# Minibinder design against a *Colibacter massiliensis* protein

The target was the copper amine oxidase N-terminal domain-containing protein from *Colibacter massiliensis*.

Target sequence: MKRFKTVFLFLLCLCSTPEFTAGAMTPTAYRLSVDGTAAAGTIYEEKGVYMVPLRVVSEGLGYTVTWDGEKRVATADMSIAALSAVPGSTTYGRKGKLKVINLTQDFTYGAAAQIIDGRMYVPAEFFRDLFNNVTITDGVLTIAPQRAYLDGDAAVR

Starting binder sequence: MSEEKRKEVVKILKEIVKSYKNGEINFSQFISRLSELIRENPELPVADIVEGARKIKELLSEDILEDLVEIIKFFAAKSKEDVELLEKFKNE

All structures and effects on binding described here were computed, not measured.

## Helix 4 and the target's loops

Round 1 put tryptophan in place of the binder's Asp67, and the design ranked far worse. The aspartate had nestled against the target's Leu98–Ile101 loop, hydrogen bonding to the backbone of Lys99, Val100 and Ile101. With tryptophan, the complex could not be modelled reliably. A small carboxylate suits a run of exposed backbone NH groups, and a bulky indole probably could neither fit there nor replace those bonds.

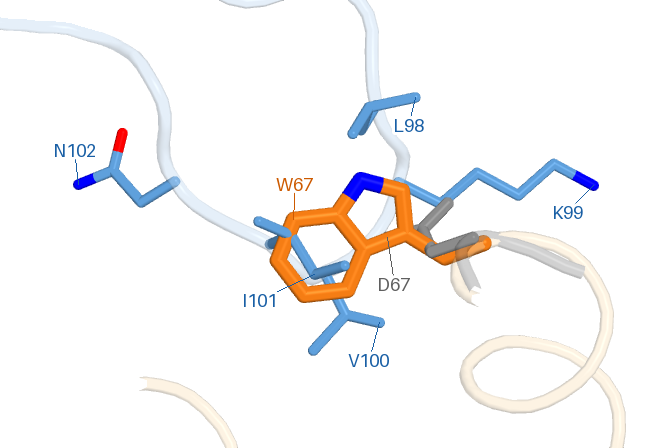
Tryptophan (orange) in place of Asp67 (gray), overlaid on the earlier pose, with target residues Leu98 to Asn102 in blue. Each close-up shows one of several predicted models, with close polar atoms joined by dashes; some don't hold up in repeat predictions, and the text doesn't count them.

In round 2, tyrosine in place of the binder's Ala76 left the ranking essentially unchanged. The alanine had only grazed target Ala148. The binder settled differently and the tyrosine found no lasting partner, so the starting sequence remained the working design.

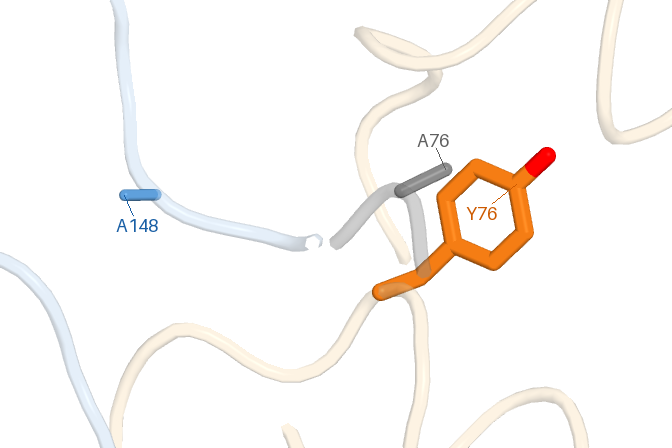
Tyrosine in place of Ala76, with target Ala148.

Round 3 combined glutamine in place of the binder's Glu66 with asparagine in place of Asp67, which was predicted to impair binding severely. Glu66 had formed a salt bridge with target Lys99, beside the Asp67 hydrogen bonds, and the variant had no dependable placement. These amides preserve size but remove charge, suggesting that shape alone was insufficient at one or both positions.

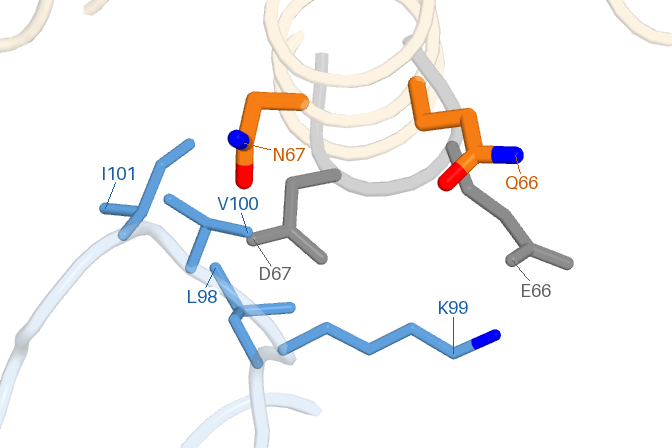
Glutamine and asparagine in place of Glu66 and Asp67, overlaid on the earlier pose, with target Leu98 to Ile101.

With leucine in place of the binder's Ile64 in round 4, the modelled interaction got stronger. Both side chains rested against target Val100. Elsewhere, binder Glu66 added packing against target Lys99, while binder Phe75 lost touch with target Phe131. Leucine branches farther from the backbone and generally suits helices better, which may have helped seat helix 4. The edit entered the working design.

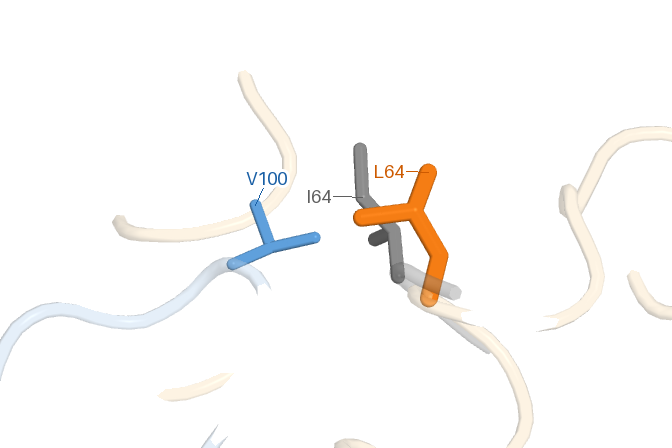
Leucine in place of Ile64, with target Val100.

Round 5 introduced tryptophan in place of the binder's Asp63 and valine in place of Lys73, and the pair ranked worse. The tryptophan lay against target Lys99 and Val100 but lacked the aspartate's salt bridge to Lys99, and the valine lost the lysine's contact with target Val156. The binder moved, bringing its Tyr20 onto target Ile101 and its Phe27 onto target Leu103 and Phe131, while its Ile31 left Ile101. The lost salt bridge was a plausible cost, though neither edit was tested alone.

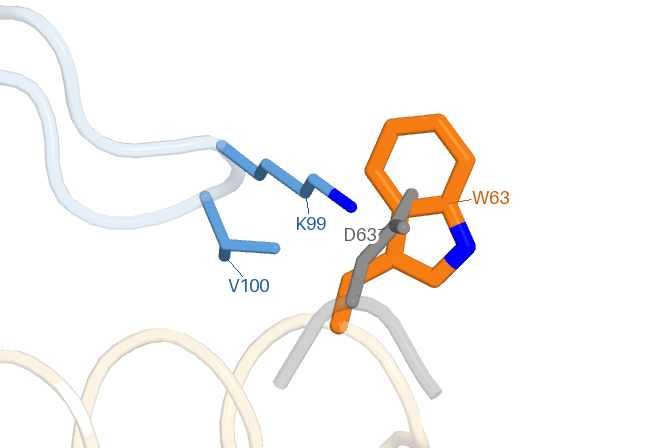
Tryptophan in place of Asp63, with target Lys99 and Val100.

## Helices 1, 2 and 4

Phenylalanine in place of Tyr20, on binder helix 1, was predicted to impair binding in round 6. Neither ring made a consistent contact with the target, although binder Phe74 lost its packing against target Arg147. The contacts did not explain why removing the hydroxyl mattered.

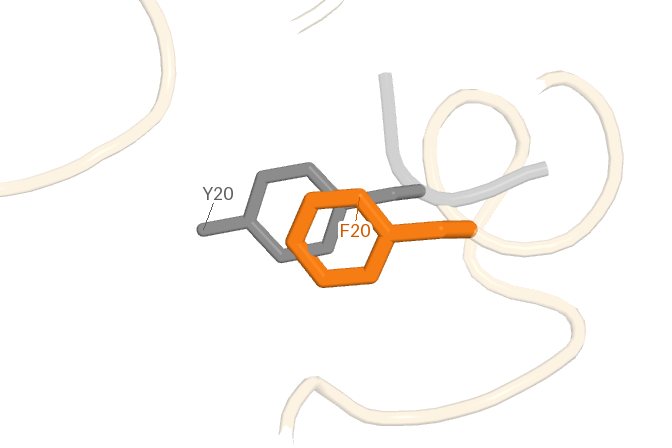
Phenylalanine in place of Tyr20, with no target residue near enough to be drawn.

In round 7, valine in place of the binder's Ile71 and methionine in place of Phe74 made the modelled interaction much weaker. Ile71 had leaned on target Leu98, whereas the shorter valine only brushed Leu98 and Ile101. Methionine kept the phenylalanine's contacts with target Met78, Ile80 and Phe131, but lost both the packing and the backbone hydrogen bond with Arg147. Together, the smaller side chains probably filled this largely hydrophobic surface less well.

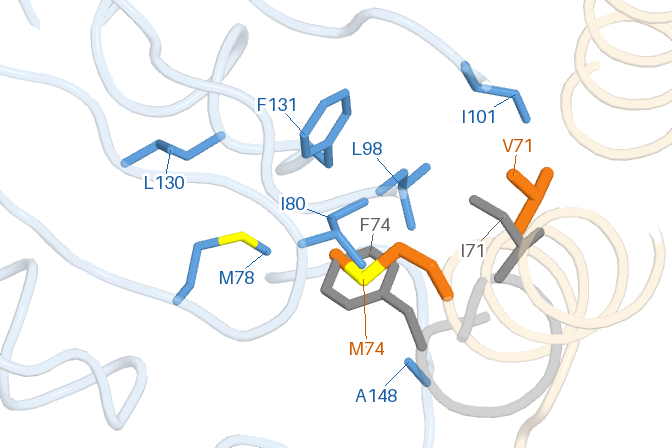
Valine and methionine in place of Ile71 and Phe74, with target residues including Met78, Ile80, Leu98, Ile101 and Phe131.

Round 8 placed lysine at the binder's Glu66 and serine at Asp67, and the result ranked far worse. No trustworthy complex emerged to replace the salt bridge and backbone bonds. Lysine would be expected to repel target Lys99, and serine is shorter than aspartate and uncharged. As in rounds 1 and 3, losing the carboxylate at 67 coincided with losing a clear binding mode.

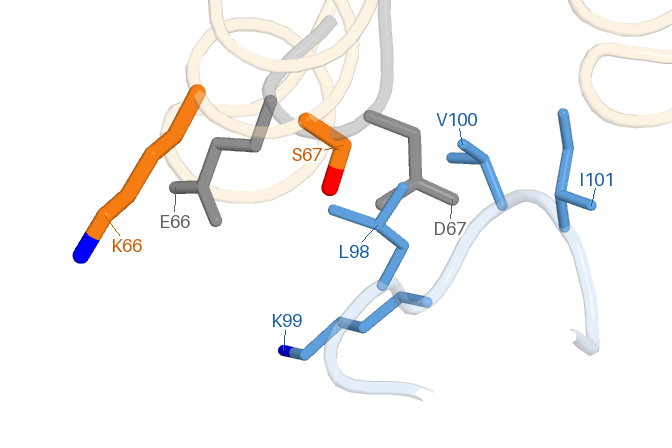
Lysine and serine in place of Glu66 and Asp67, with target Leu98 to Ile101.

The edit in round 9, glutamine in place of Ser32 on binder helix 2, ranked worse. Neither residue engaged the target consistently, so the contacts offered no reason for the decline.

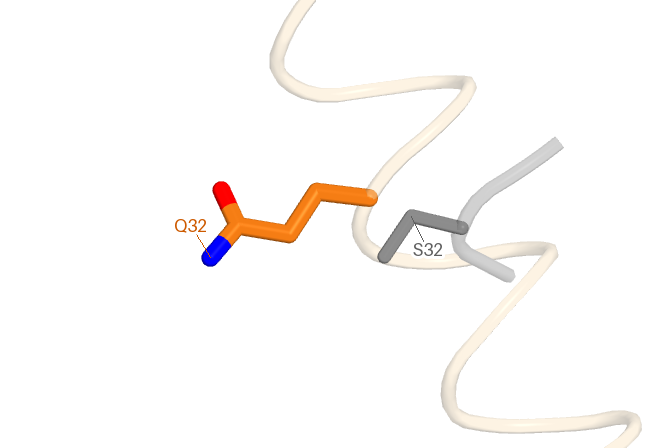
Glutamine in place of Ser32, with no target residue near enough to be drawn.

Round 10 tested methionine in place of the binder's Phe74 alone, and the modelled interaction weakened. Methionine still reached target Met78 and Ile80, but not Phe131 or Arg147. A flat, rigid ring apparently spanned this patch better than a flexible chain. The decline was smaller than in round 7, suggesting that shortening Ile71 had added to that loss.

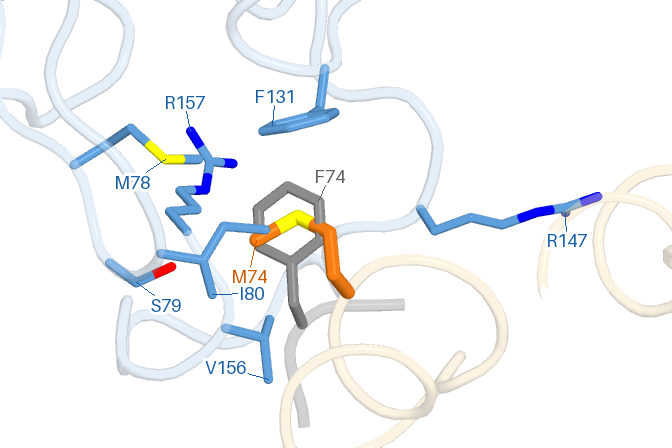
Methionine in place of Phe74, with target residues including Met78, Ile80, Phe131 and Arg147.

## The target's C-terminal stretch and Ile101

In round 11, arginine in place of the binder's loop residue Ser79 and isoleucine in place of Val83, on helix 5, were predicted to impair binding greatly. The serine had skimmed target Asp151 and Ala154; the arginine lay against Leu150 and Asp151 without forming a salt bridge. Isoleucine gave up the valine's packing with target Ala154 for a glancing contact with Leu150. The binder repositioned, and despite some new contacts, its Ile31, Glu66 and Glu70 lost their packing with target Ile101, Lys99 and Leu98, respectively. Extra bulk at this edge may have disturbed the fit across the interface.

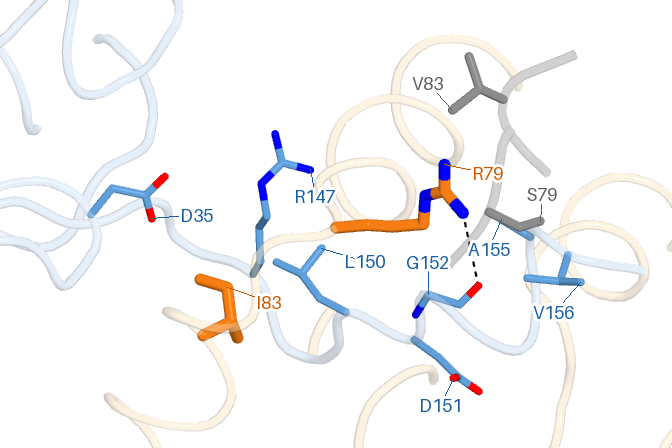
Arginine and isoleucine in place of Ser79 and Val83, with the earlier binder overlaid on the new pose and target residues including Arg147, Leu150 and Asp151.

Round 12 paired valine in place of the binder's Ile31 with alanine in place of Lys90, and ranked worse. Position 31 still touched target Ile101, and position 90 had no regular partner before or after. Valine may have covered Ile101 less fully, but the contacts did not settle the cause.

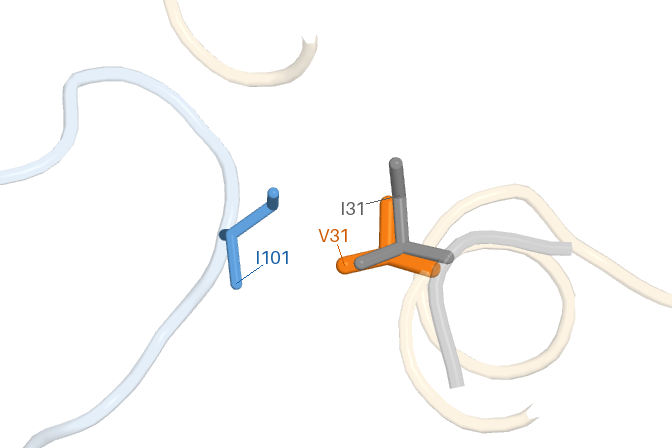
Valine in place of Ile31, with target Ile101.

Tyrosine in place of the binder's loop residue Pro42 weakened the modelled interaction in round 13. Both residues met target Ala148. Binder Leu64 and Phe75 gained contacts with target Ile101 and Phe131, respectively, while binder Glu66 lost packing against target Lys99. The larger ring found no additional partner, and the loop may have missed proline's rigidity.

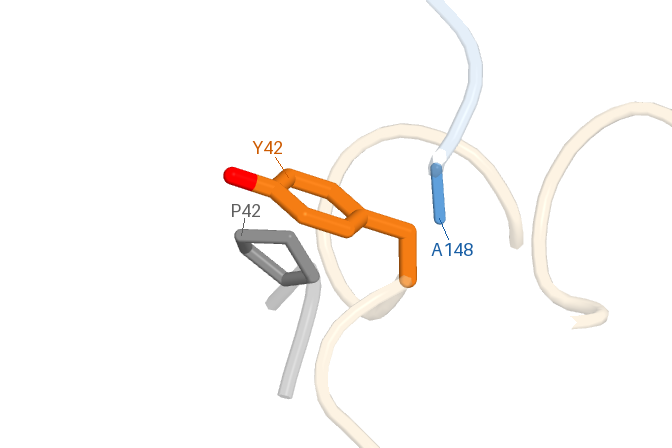
Tyrosine in place of Pro42, with target Ala148.

In round 14, valine in place of the binder's Ile31, this time with glutamate in place of Lys80, was predicted to impair binding. Valine again retained contact with target Ile101. The glutamate lost the lysine's contact with target Ala154, perhaps because a negative charge was unwelcome near target Asp153, although binder Phe75 gained a backbone hydrogen bond with target Ala148. Both designs containing Val31 ranked lower, but neither isolated its effect.

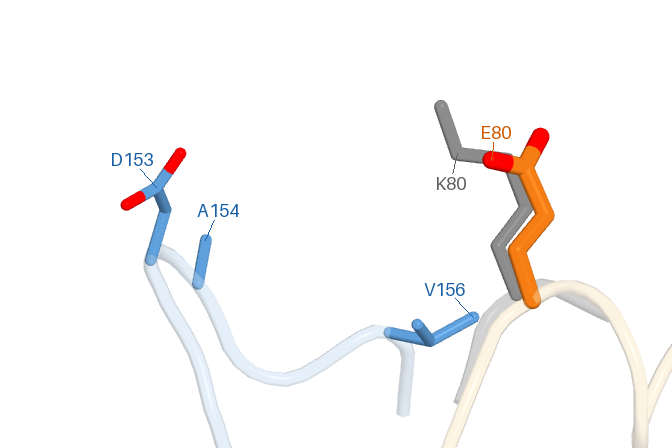
Glutamate in place of Lys80, with target Asp153, Ala154 and Val156.

## Around Asn102 and Gln146

Round 15 put glutamate in place of the binder's Lys14 and serine in place of Phe27, and the modelled interaction got much stronger. Position 14, on helix 1, had no sustained target contact in either form. On helix 2, Phe27 had rested on target Ile101; serine kept that contact, reached Asn102 and hydrogen bonded to its backbone. The binder adopted a new position, in which its Tyr20 hydrogen bonded to the backbone of target Val100 and joined binder Phe30 against target Ile101. Binder Ile31 left Ile101, and binder Phe74 left target Ile80.

Removing the large ring plausibly let helices 1 and 2 close around the target loop, although a contribution from Glu14 could not be excluded. Both edits joined Leu64 in the working design.

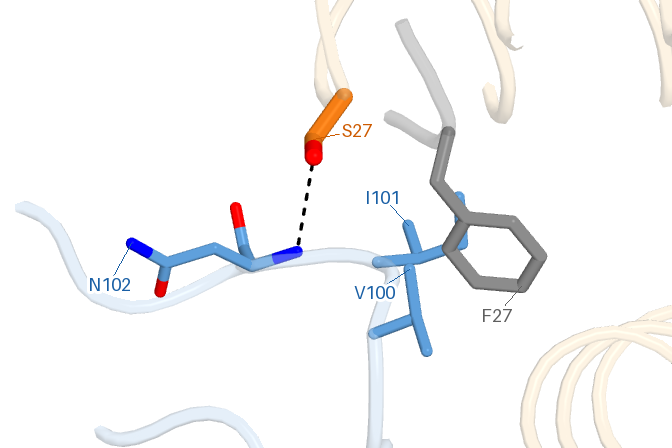
Serine in place of Phe27, with the earlier binder overlaid on the new pose and target Val100, Ile101 and Asn102.

Round 16 combined leucine in place of the binder's Arg39 with histidine in place of Phe75, and ranked far worse. Arg39 had lain against target Gln146, and Phe75 against Phe131 and Gln146. Leucine instead met Phe131, while histidine met Arg147 and made a backbone hydrogen bond there, so neither held Gln146. The binder moved again: its Ile31 and Ser35 reached target Ile101, but its Tyr20 and Ser27 left that residue, and the Tyr20 hydrogen bond disappeared. Changes on one side seemed to have undone the grip on the other.

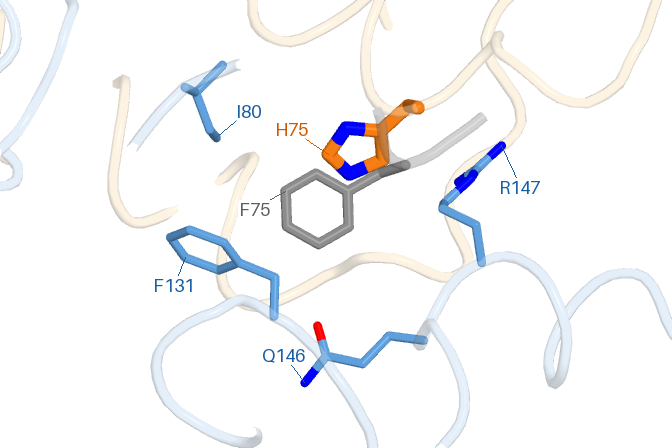
Histidine in place of Phe75, with target Ile80, Phe131, Gln146 and Arg147.

## The interface as a whole

The best design was that of round 15, carrying Glu14, Ser27 and Leu64. It ranked far better than the start, and its interface was predicted with confidence.

Final binder sequence: MSEEKRKEVVKILEEIVKSYKNGEINSSQFISRLSELIRENPELPVADIVEGARKIKELLSEDLLEDLVEIIKFFAAKSKEDVELLEKFKNE

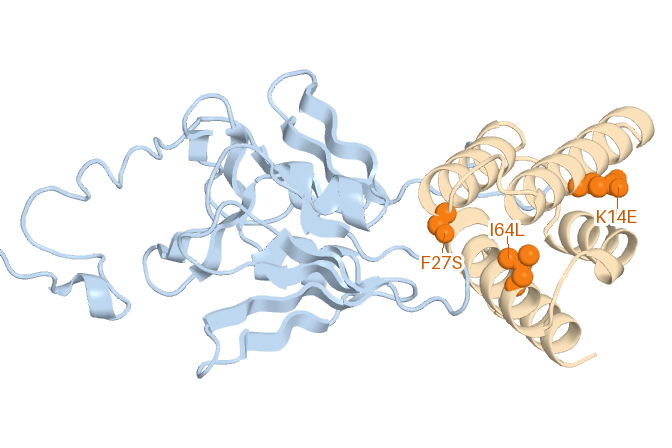
The final complex, with the target in pale blue, the binder in pale orange and side chains differing from the start as orange spheres.

Above all, the predictions favored a binder that hydrogen bonded to the backbone of the target's Lys99–Asn102 loop. That meant aspartate at binder position 67, supported by the hydroxyl-bearing Tyr20 and the small, polar Ser27. Acidic residues at binder positions 63 and 66 complemented target Lys99, though neither was tested alone.

Around those bonds, the predictions favored hydrophobic cover. In the final model, binder Tyr20, Phe30 and Leu64 surrounded target Ile101, binder Ile71 met target Leu98, and binder Ile31 met target Leu103 and Phe131. A second patch suited aromatic rings: binder Phe74 against target Met78 and Phe131, and binder Phe75 against target Phe131 and Gln146, with binder Arg39 also on Gln146.

The predictions disfavored replacing Asp67, stripping charge from the binder residues facing target Lys99, and trimming the binder's side chains at 71 and 74. Adding bulk near the target's C-terminal stretch, at binder positions 42, 76, 79 and 83, brought no predicted gain.